Fitting a minibinder to a tryptophan-rich surface

A tryptophan on a protein surface poses a particular chemical problem. Its broad, flat ring is mostly hydrophobic, yet carries an NH that can donate a hydrogen bond. The site on this target, a DUF192 domain-containing protein from Acidithiobacillus, held several such rings, mostly on loops, with arginines and stretches of backbone among them.

The target sequence: MSRPGSIWRGGQCLWPRARIADDALSRAWGLLGKHRLEPEQALWLTPCAGVHMWGMRFPLDLLWLDAHGRILALREGLQPWRWAWPGQEGVVATVEAAAGSIERLGLAPGQDLEWRDAMAADLPPLAV

The starting design, an 84-residue minibinder with three helices: SKEIEDRAQDEIAKVVQEFLADVLKKRRAQGPLSKAEVNALVDKAAEGVAKIMDEAFPNNPNRPSLDELRLIFKVLYVVAALED

Structure prediction before any mutation:
């Protein structure tokens, strides 16, 4: 459904255990059923410009990206049972990360993120 | 504005919570719902959310479509059914 990979800012791997959800069902499932995200985990949703937390069990940090992977907007600590949509045009993708990740990684509008698909040799050690 | 957004969030949360409550109540009373019953609950919830979003965020280009909302509620139904 979603598939594994990693998310990078230039030469720095920010989330080595990321997943990408690029079809309607994987996007709708999102993180439902999980109890938390680890700091090394994130979900890249595309196409996606809005997030609901209906039925979620933990808060998230959100990044909204344009078609080039540039951060257009951020939301820290979106709580369960809430939703968020950015007002900006040009949003193509949403990244969901553990609450606190924006502060920890110094994420800001204007930074460029890149999705990289996993290859068998690139997969992180099994610990998920 | 923040006040408009907060009211819309509360109204939407009520629609979602009512949907989940209706699903669980009906499942407790009769067991698994028919496809028609699921679709009726999904449509009611999705249309309720869409109306609230249309009123609160008429110019936001990033609102989900009605079909996207229906899919979200179908997934919520499945999750609720699995946890029941």
């Amino acid at each position: 459904m979603s598939r594994p990979g990693s998310i990078w800012r230039g030469g720095q791997c920010l989330w080595p255990r990321a997943r990408i959800a690029d079809d309607a069902l994987s996007r709708a499932w999102g993180l439902l059923g999980k109890h938390r995200l680890e700091p090394e985990q994130a979900l890249w949703l595309t196409p996606c410009a809005g997030v609901h937390m209906w039925g979620m069990r933990f808060p998230l940090d959100l990044l909204w990206l344009d078609a080039h992977g540039r951060i257009l907007a951020l939301r820290e600590g979106l709580q369960p049972w809430r939703w968020a949509w950015p007002g900006q045009e040009g949003v193509v993708a949403t990244v969901e990360a553990a609450a606190g990740s924006i502060e920890r990684l110094g994420l800001a509008p204007g930074q460029d993120l890149e999705w990289r698909d996993a290859m068998a040799a690139d997969l992180p050690p099994l610990a998920v | 504005s923040k006040e408009i957004e907060d009211r819309a969030q509360d109204e939407i949360a009520k629609v979602v919570q009512e949907f989940l409550a209706d699903v669980l109540k009906k499942r407790r009373a009769q067991g698994p719902l028919s496809k028609a019953e699921v679709n009726a609950l999904v449509d009611k919830a999705a249309e309720g959310v869409a109306k609230i979003m249309d009123e609160a965020f008429p110019n936001n280009p990033n609102r989900p479509s009605l079909d996207e909302l229906r899919l979200i509620f179908k997934v919520l139904y499945v999750v609720a059914a699995l946890e029941d």

A script chose the substitutions, and each candidate was built on the running best and compared with it. Every structure and every effect on binding described here was computed, not measured.

Candidate 1. N60I left the binder an equally good one by prediction. Asn60, in the binder's loop, had only grazed the target's Trp85 and Pro86, whereas isoleucine packed against Trp85. Contacts shifted elsewhere, with the binder's Met53 leaving Trp85 and its Phe57 leaving Trp83, so gains and losses may have cancelled. The substitution was not kept.

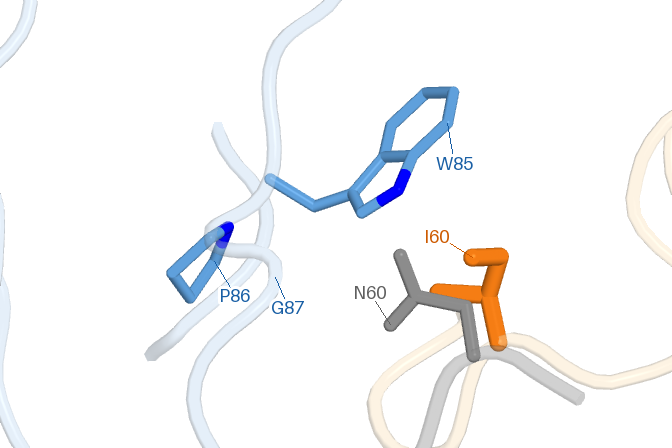
N60I near the target's Trp85, Pro86 and Gly87, with the old side chain gray, the new one orange and target residues blue. Here and below, any dashes link polar atoms that lie close in one sampled model; some don't hold up in repeat predictions, and the text doesn't count them.

Candidate 2. After P61K and L76R, the predicted affinity was about the same. The binder's loop residue 61 went from brushing the target's Gly87 and Glu89 to making no lasting contact. On the third helix, Arg76 kept leucine's contact with the target's Leu32 but lost Trp54. Arginine's long hydrocarbon stem may have partly stood in for leucine. Neither substitution was kept.

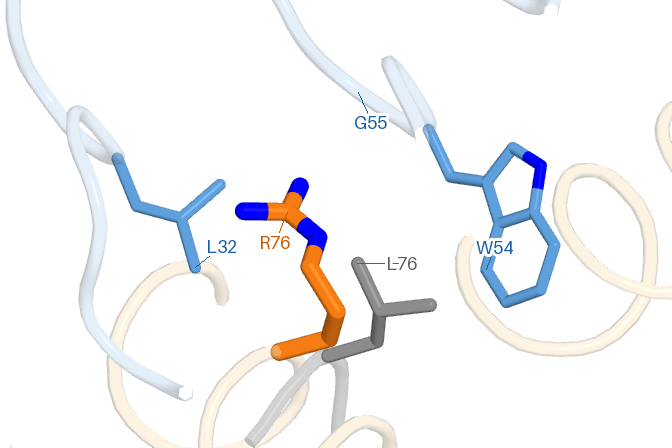
L76R beside the target's Leu32, Trp54 and Gly55.

Candidate 3. For P61N, the affinity prediction came back flat. Like lysine, asparagine found no steady partner on the target. Proline had contributed little contact to begin with, which suggested a tolerant position at the rim of the site. The running best stood.

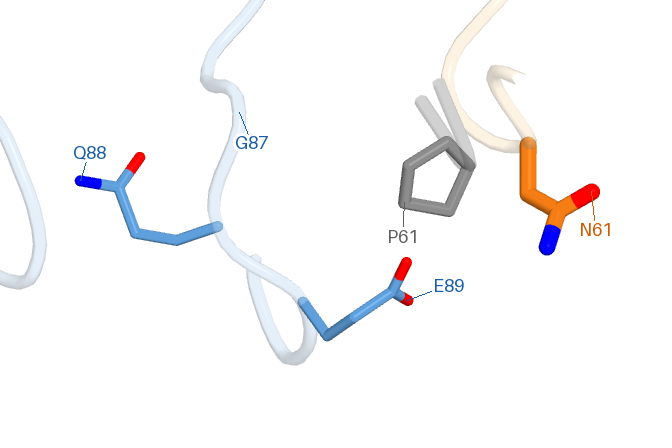
P61N near the target's Gly87, Gln88 and Glu89.

Candidate 4. Carrying Q9V, the binder was predicted to be weaker than the running best. Gln9, on the first helix, had lain against the target's Arg82 and Trp83 and hydrogen-bonded to Trp83, including its backbone. Valine is shorter and has no polar tip, a plausible cause, though the model could not place this binder reliably. It was dropped.

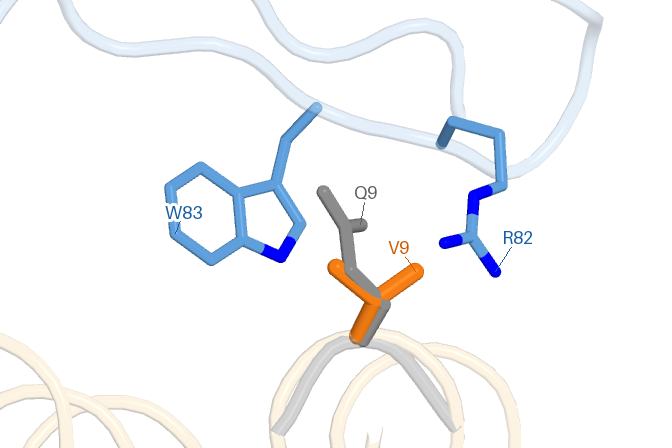
Q9V laid onto the earlier design's pose, beside the target's Arg82 and Trp83.

Candidate 5. The V79L substitution was neutral with respect to predicted affinity. On the binder's third helix, valine had touched both Trp29 and Leu32 of the target, while leucine touched only Leu32. A larger hydrophobic side chain thus bought no extra contact, and Val79 stayed.

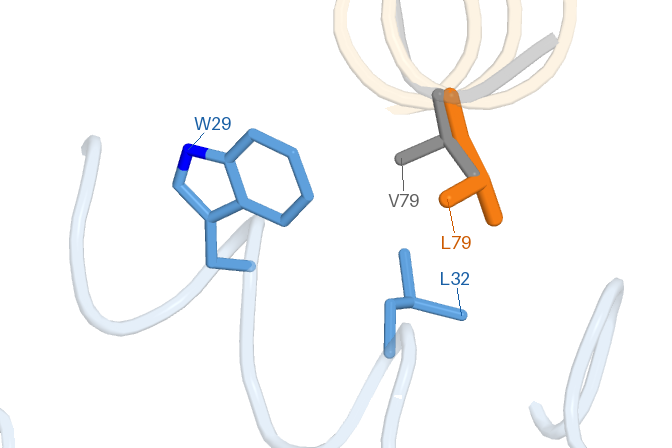
V79L beside the target's Trp29 and Leu32.

Candidate 6. N62Y left the binder a far stronger one in the model. Asn62, in the loop, had packed against the target's Ala49 and Trp85 and hydrogen-bonded to Trp85 and the backbone of Pro86 and Gln88. Tyrosine kept that packing, extended it to Pro86 and Val91, and bonded to the backbone of Gln88, Gly90 and Val91. A broad ring with a polar tip apparently suited a target loop offering both nonpolar surface and free backbone groups. This became the running best.

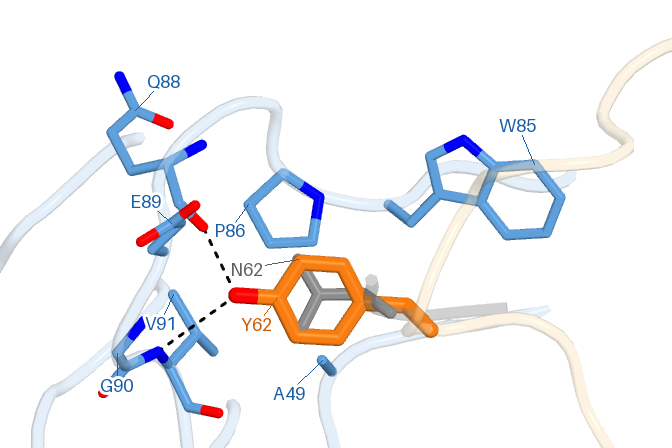
N62Y among the target's Ala49, Trp85, Pro86, Gln88, Gly90 and Val91.

Candidate 7. After V75T, the modelled affinity was essentially unchanged. Threonine has nearly the shape of valine and held the same place on the third helix, against the target's Ala28 and Trp29. Elsewhere, the binder's Tyr62 lost touch with Val91, hinting that this contact was dispensable. Val75 was retained.

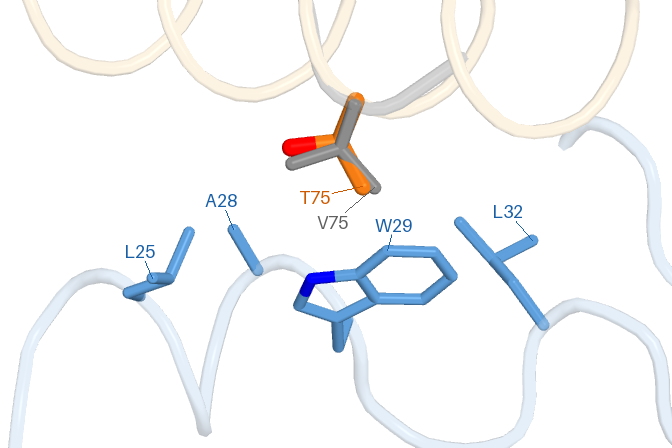
V75T near the target's Leu25, Ala28, Trp29 and Leu32.

Candidate 8. For L76P, the affinity prediction came back sharply down. The binder's Leu76 had bridged the target's Leu32 and Trp54, and with proline no trustworthy complex emerged. Proline lacks the backbone NH that a helix needs, so it probably distorted the third helix as well as shortening the side chain. It was discarded.

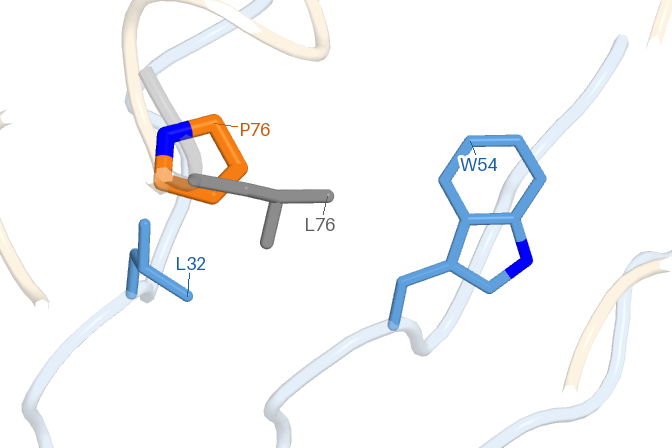
L76P beside the target's Leu32 and Trp54.

Candidate 9. Carrying Q9Y, the binder was expected to be much weaker than the running best. Its placement was uncertain, leaving nothing to compare with Gln9's packing on the target's Arg82 and Trp83 or its bond to the Trp83 backbone. With both valine and tyrosine faring poorly, this position seemed to need glutamine's slim, flexible reach and amide tip. Gln9 stayed.

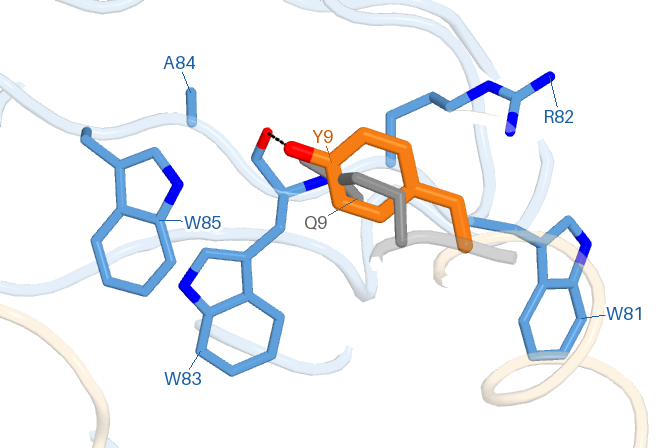
Q9Y near the target's Trp81, Arg82, Trp83 and Trp85.

Candidate 10. Together, the V49Q and Y62V substitutions greatly reduced predicted affinity, and no dependable binding pose was found. The binder's Val49, on the second helix, had only skimmed the target's Trp54, while Tyr62 had packed and hydrogen-bonded along the loop beyond Trp85. Losing the ring was the obvious suspect, but a polar residue at 49 could also have unsettled the binder. Both were dropped.

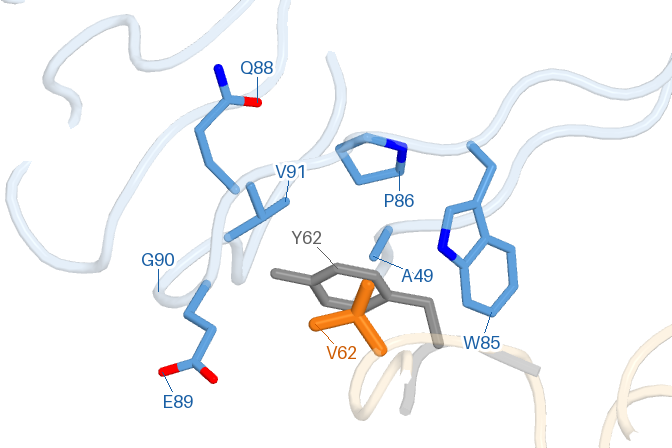
Y62V among the target's Ala49, Trp85, Pro86, Gln88, Gly90 and Val91.

Candidate 11. D10S with I12F left the binder far weaker by prediction. On the first helix, Asp10 had formed a salt bridge with the target's Arg82, and Ile12 had nestled against Trp54 and Trp83. Serine removed the charge and phenylalanine may have crowded the rings, but the complex was too uncertain to tell which mattered. Neither was kept.

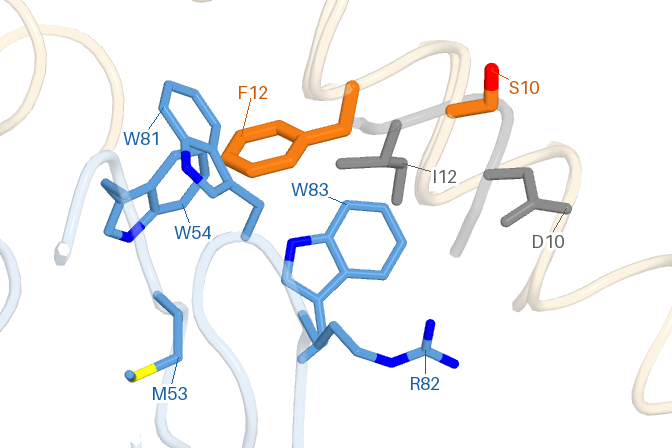
I12F and D10S near the target's Trp54, Trp81, Arg82 and Trp83.

Candidate 12. After Q17V and M53L, the computed affinity was lower. Val17, on the first helix, still met the target's Trp81, and Leu53, on the second, still met Trp85. However, the binder's Ile12 and Phe57 came off Trp83, and Leu20 came off Trp81, although Pro64 picked up Trp83. The branched replacements may have disturbed neighboring packing, with neither singled out. The running best stood.

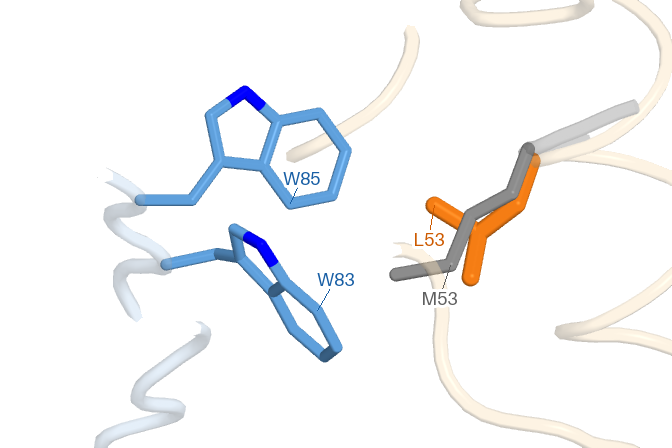
M53L beside the target's Trp83 and Trp85.

Candidate 13. For L76A, the affinity prediction came back down. Where the binder's leucine had spanned the target's Leu32 and Trp54, alanine scarcely reached Leu32. Alanine suits helices well, so the likelier cause was an unfilled space, which also fitted the earlier tolerance of a long arginine. It was not kept.

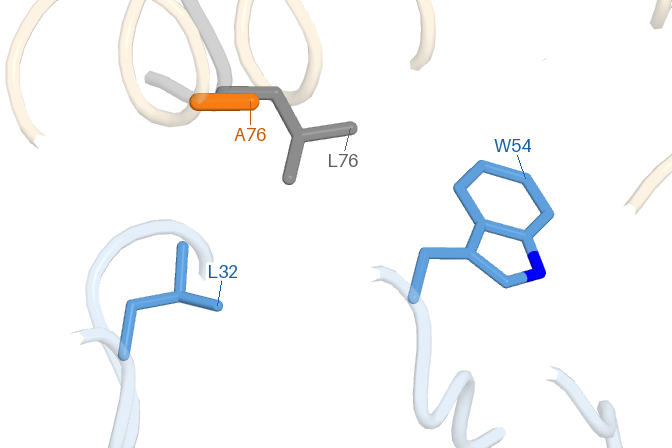
L76A beside the target's Leu32 and Trp54.

Candidate 14. Carrying M53D, the binder was predicted to be far weaker than the running best. The binder's methionine had rested on the target's Trp85, whereas aspartate sat against Trp83. A carboxylate among tryptophan rings gives up water for little in return, which probably explained the loss. Met53 stayed.

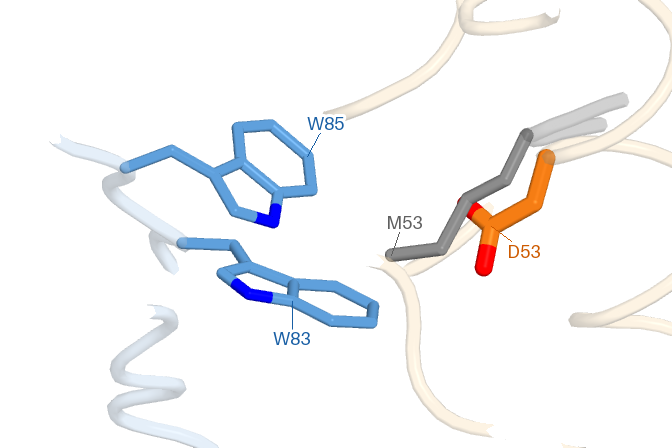
M53D beside the target's Trp83 and Trp85.

Candidate 15. The E83K substitution was neutral with respect to modelled affinity. At the end of the binder's third helix, Glu83 had formed a salt bridge with the target's Arg57, and lysine put a like charge there instead. That even this reversal was tolerated suggested a water-exposed pairing of little value. Glu83 was retained.

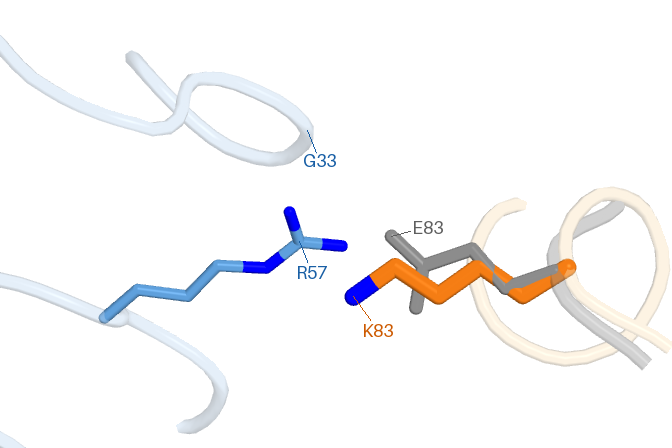
E83K near the target's Gly33 and Arg57.

Candidate 16. R63M left the binder about as good as before in the model. In the binder's loop, arginine had leaned on the target's Trp85, and methionine reached Trp83 as well. The binder's Glu5 gained Trp85, but Asn60 lost it and Met53 moved from Trp85 to Trp54. This looked like a reshuffling of contacts, and it was not adopted.

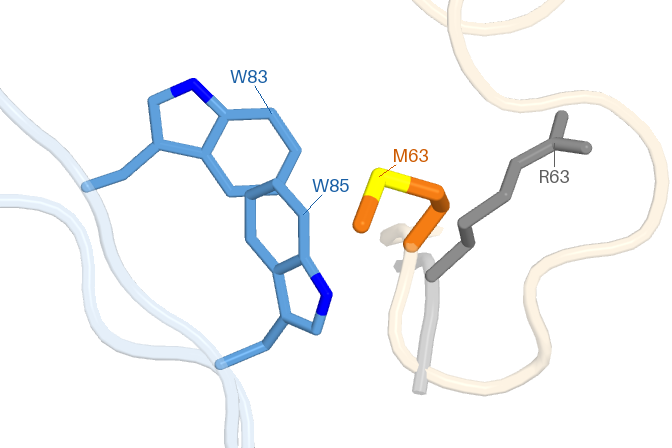
R63M beside the target's Trp83 and Trp85.

Candidate 17. After P64F and L76M, the predicted affinity was higher. The binder's Pro64 had hardly touched the target's Trp85, while phenylalanine reached from the loop to Gly50, Val51, His52 and Trp54. Met76 held Trp54 but gave up Leu32, and the binder's Met53 also met Trp54. The added aromatic packing was an appealing explanation, though neither substitution was tested alone. Both entered the running best.

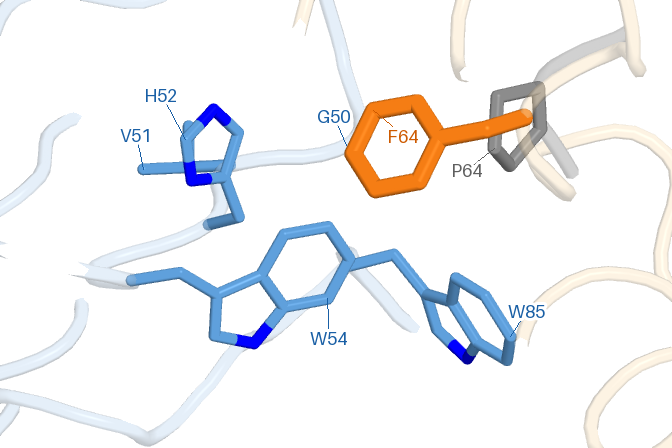
P64F among the target's Gly50, Val51, His52, Trp54 and Trp85.

Candidate 18. For Y62I with E83D, the affinity prediction came back steeply down. The binder's Asp83 preserved the salt bridge to the target's Arg57. Ile62 still packed on Ala49, Trp85 and Pro86, but tyrosine's bond to the Gln88 backbone was gone, and nearby packing on Val51, Trp83 and Trp85 thinned. Since position 83 had tolerated even lysine, the tyrosine's removal was the likelier cause, though not an isolated one. Both were dropped.

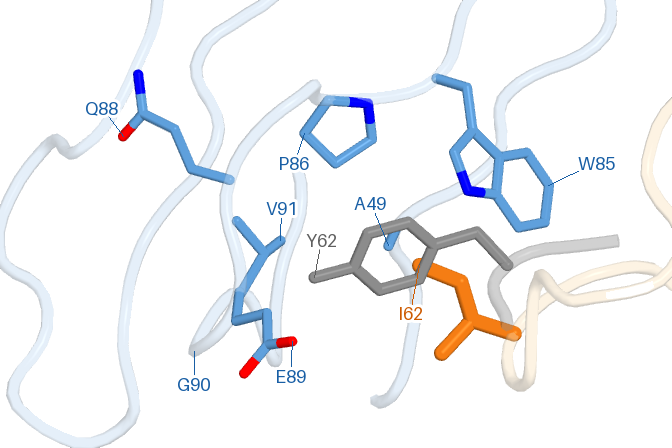
Y62I among the target's Ala49, Trp85, Pro86 and Gln88.

Candidate 19. Carrying Q17K, the binder was predicted to be far stronger than the running best. Lysine packed on the target's Trp81 just as glutamine had, and its positive charge could plausibly have interacted with the ring. The binder's Ala13 gained Trp81, and Asn60 and Phe64 gained Trp83, while Ile12, Leu20 and Met53 lost tryptophan contacts. These exchanges did not clearly explain so large a gain. The substitution was kept.

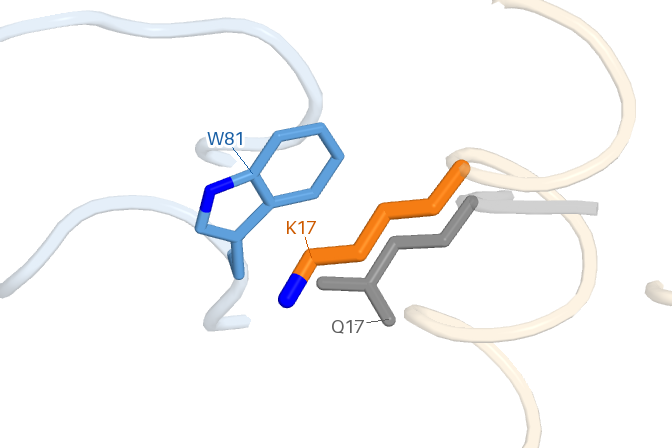
Q17K beside the target's Trp81.

The best design overall combined Q17K, N62Y, P64F and L76M. It was predicted to bind far better than the starting design, with a confidently modelled interface.

The final sequence: SKEIEDRAQDEIAKVVKEFLADVLKKRRAQGPLSKAEVNALVDKAAEGVAKIMDEAFPNNPYRFSLDELRLIFKVMYVVAALED

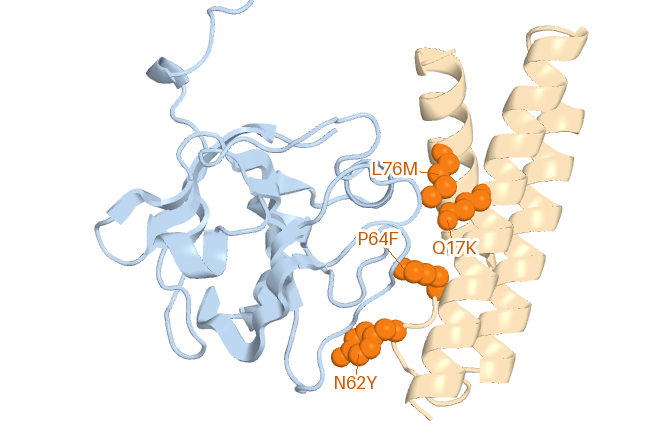
The whole final complex, with the target pale blue, the binder pale orange and the side chains that differ from the start as orange spheres.

The predictions favored a binder that covered the target's tryptophans while keeping polar groups where its backbone was within reach. The clearest preferences were glutamine at binder position 9, against Arg82 and Trp83; lysine at 17, against Trp81; and tyrosine at 62, against Ala49, Trp85 and Pro86. Position 53 favored methionine among the rings, and 76 a long side chain near Trp54, with methionine there and phenylalanine at 64 supported as a pair. The binder's Ile12, Val16 and Leu69 also covered Trp54, while Leu71, Val75, Val78, Val79 and Leu82 lined the target's patch from Ala24 to Leu32.

The predictions were largely indifferent to the substitutions tried at binder positions 60, 61, 63, 75 and 79, and to the charge at 83. They argued against valine or tyrosine at 9, aspartate at 53, alanine or proline at 76 and, on the evidence of paired substitutions only, a branched aliphatic side chain in place of Tyr62.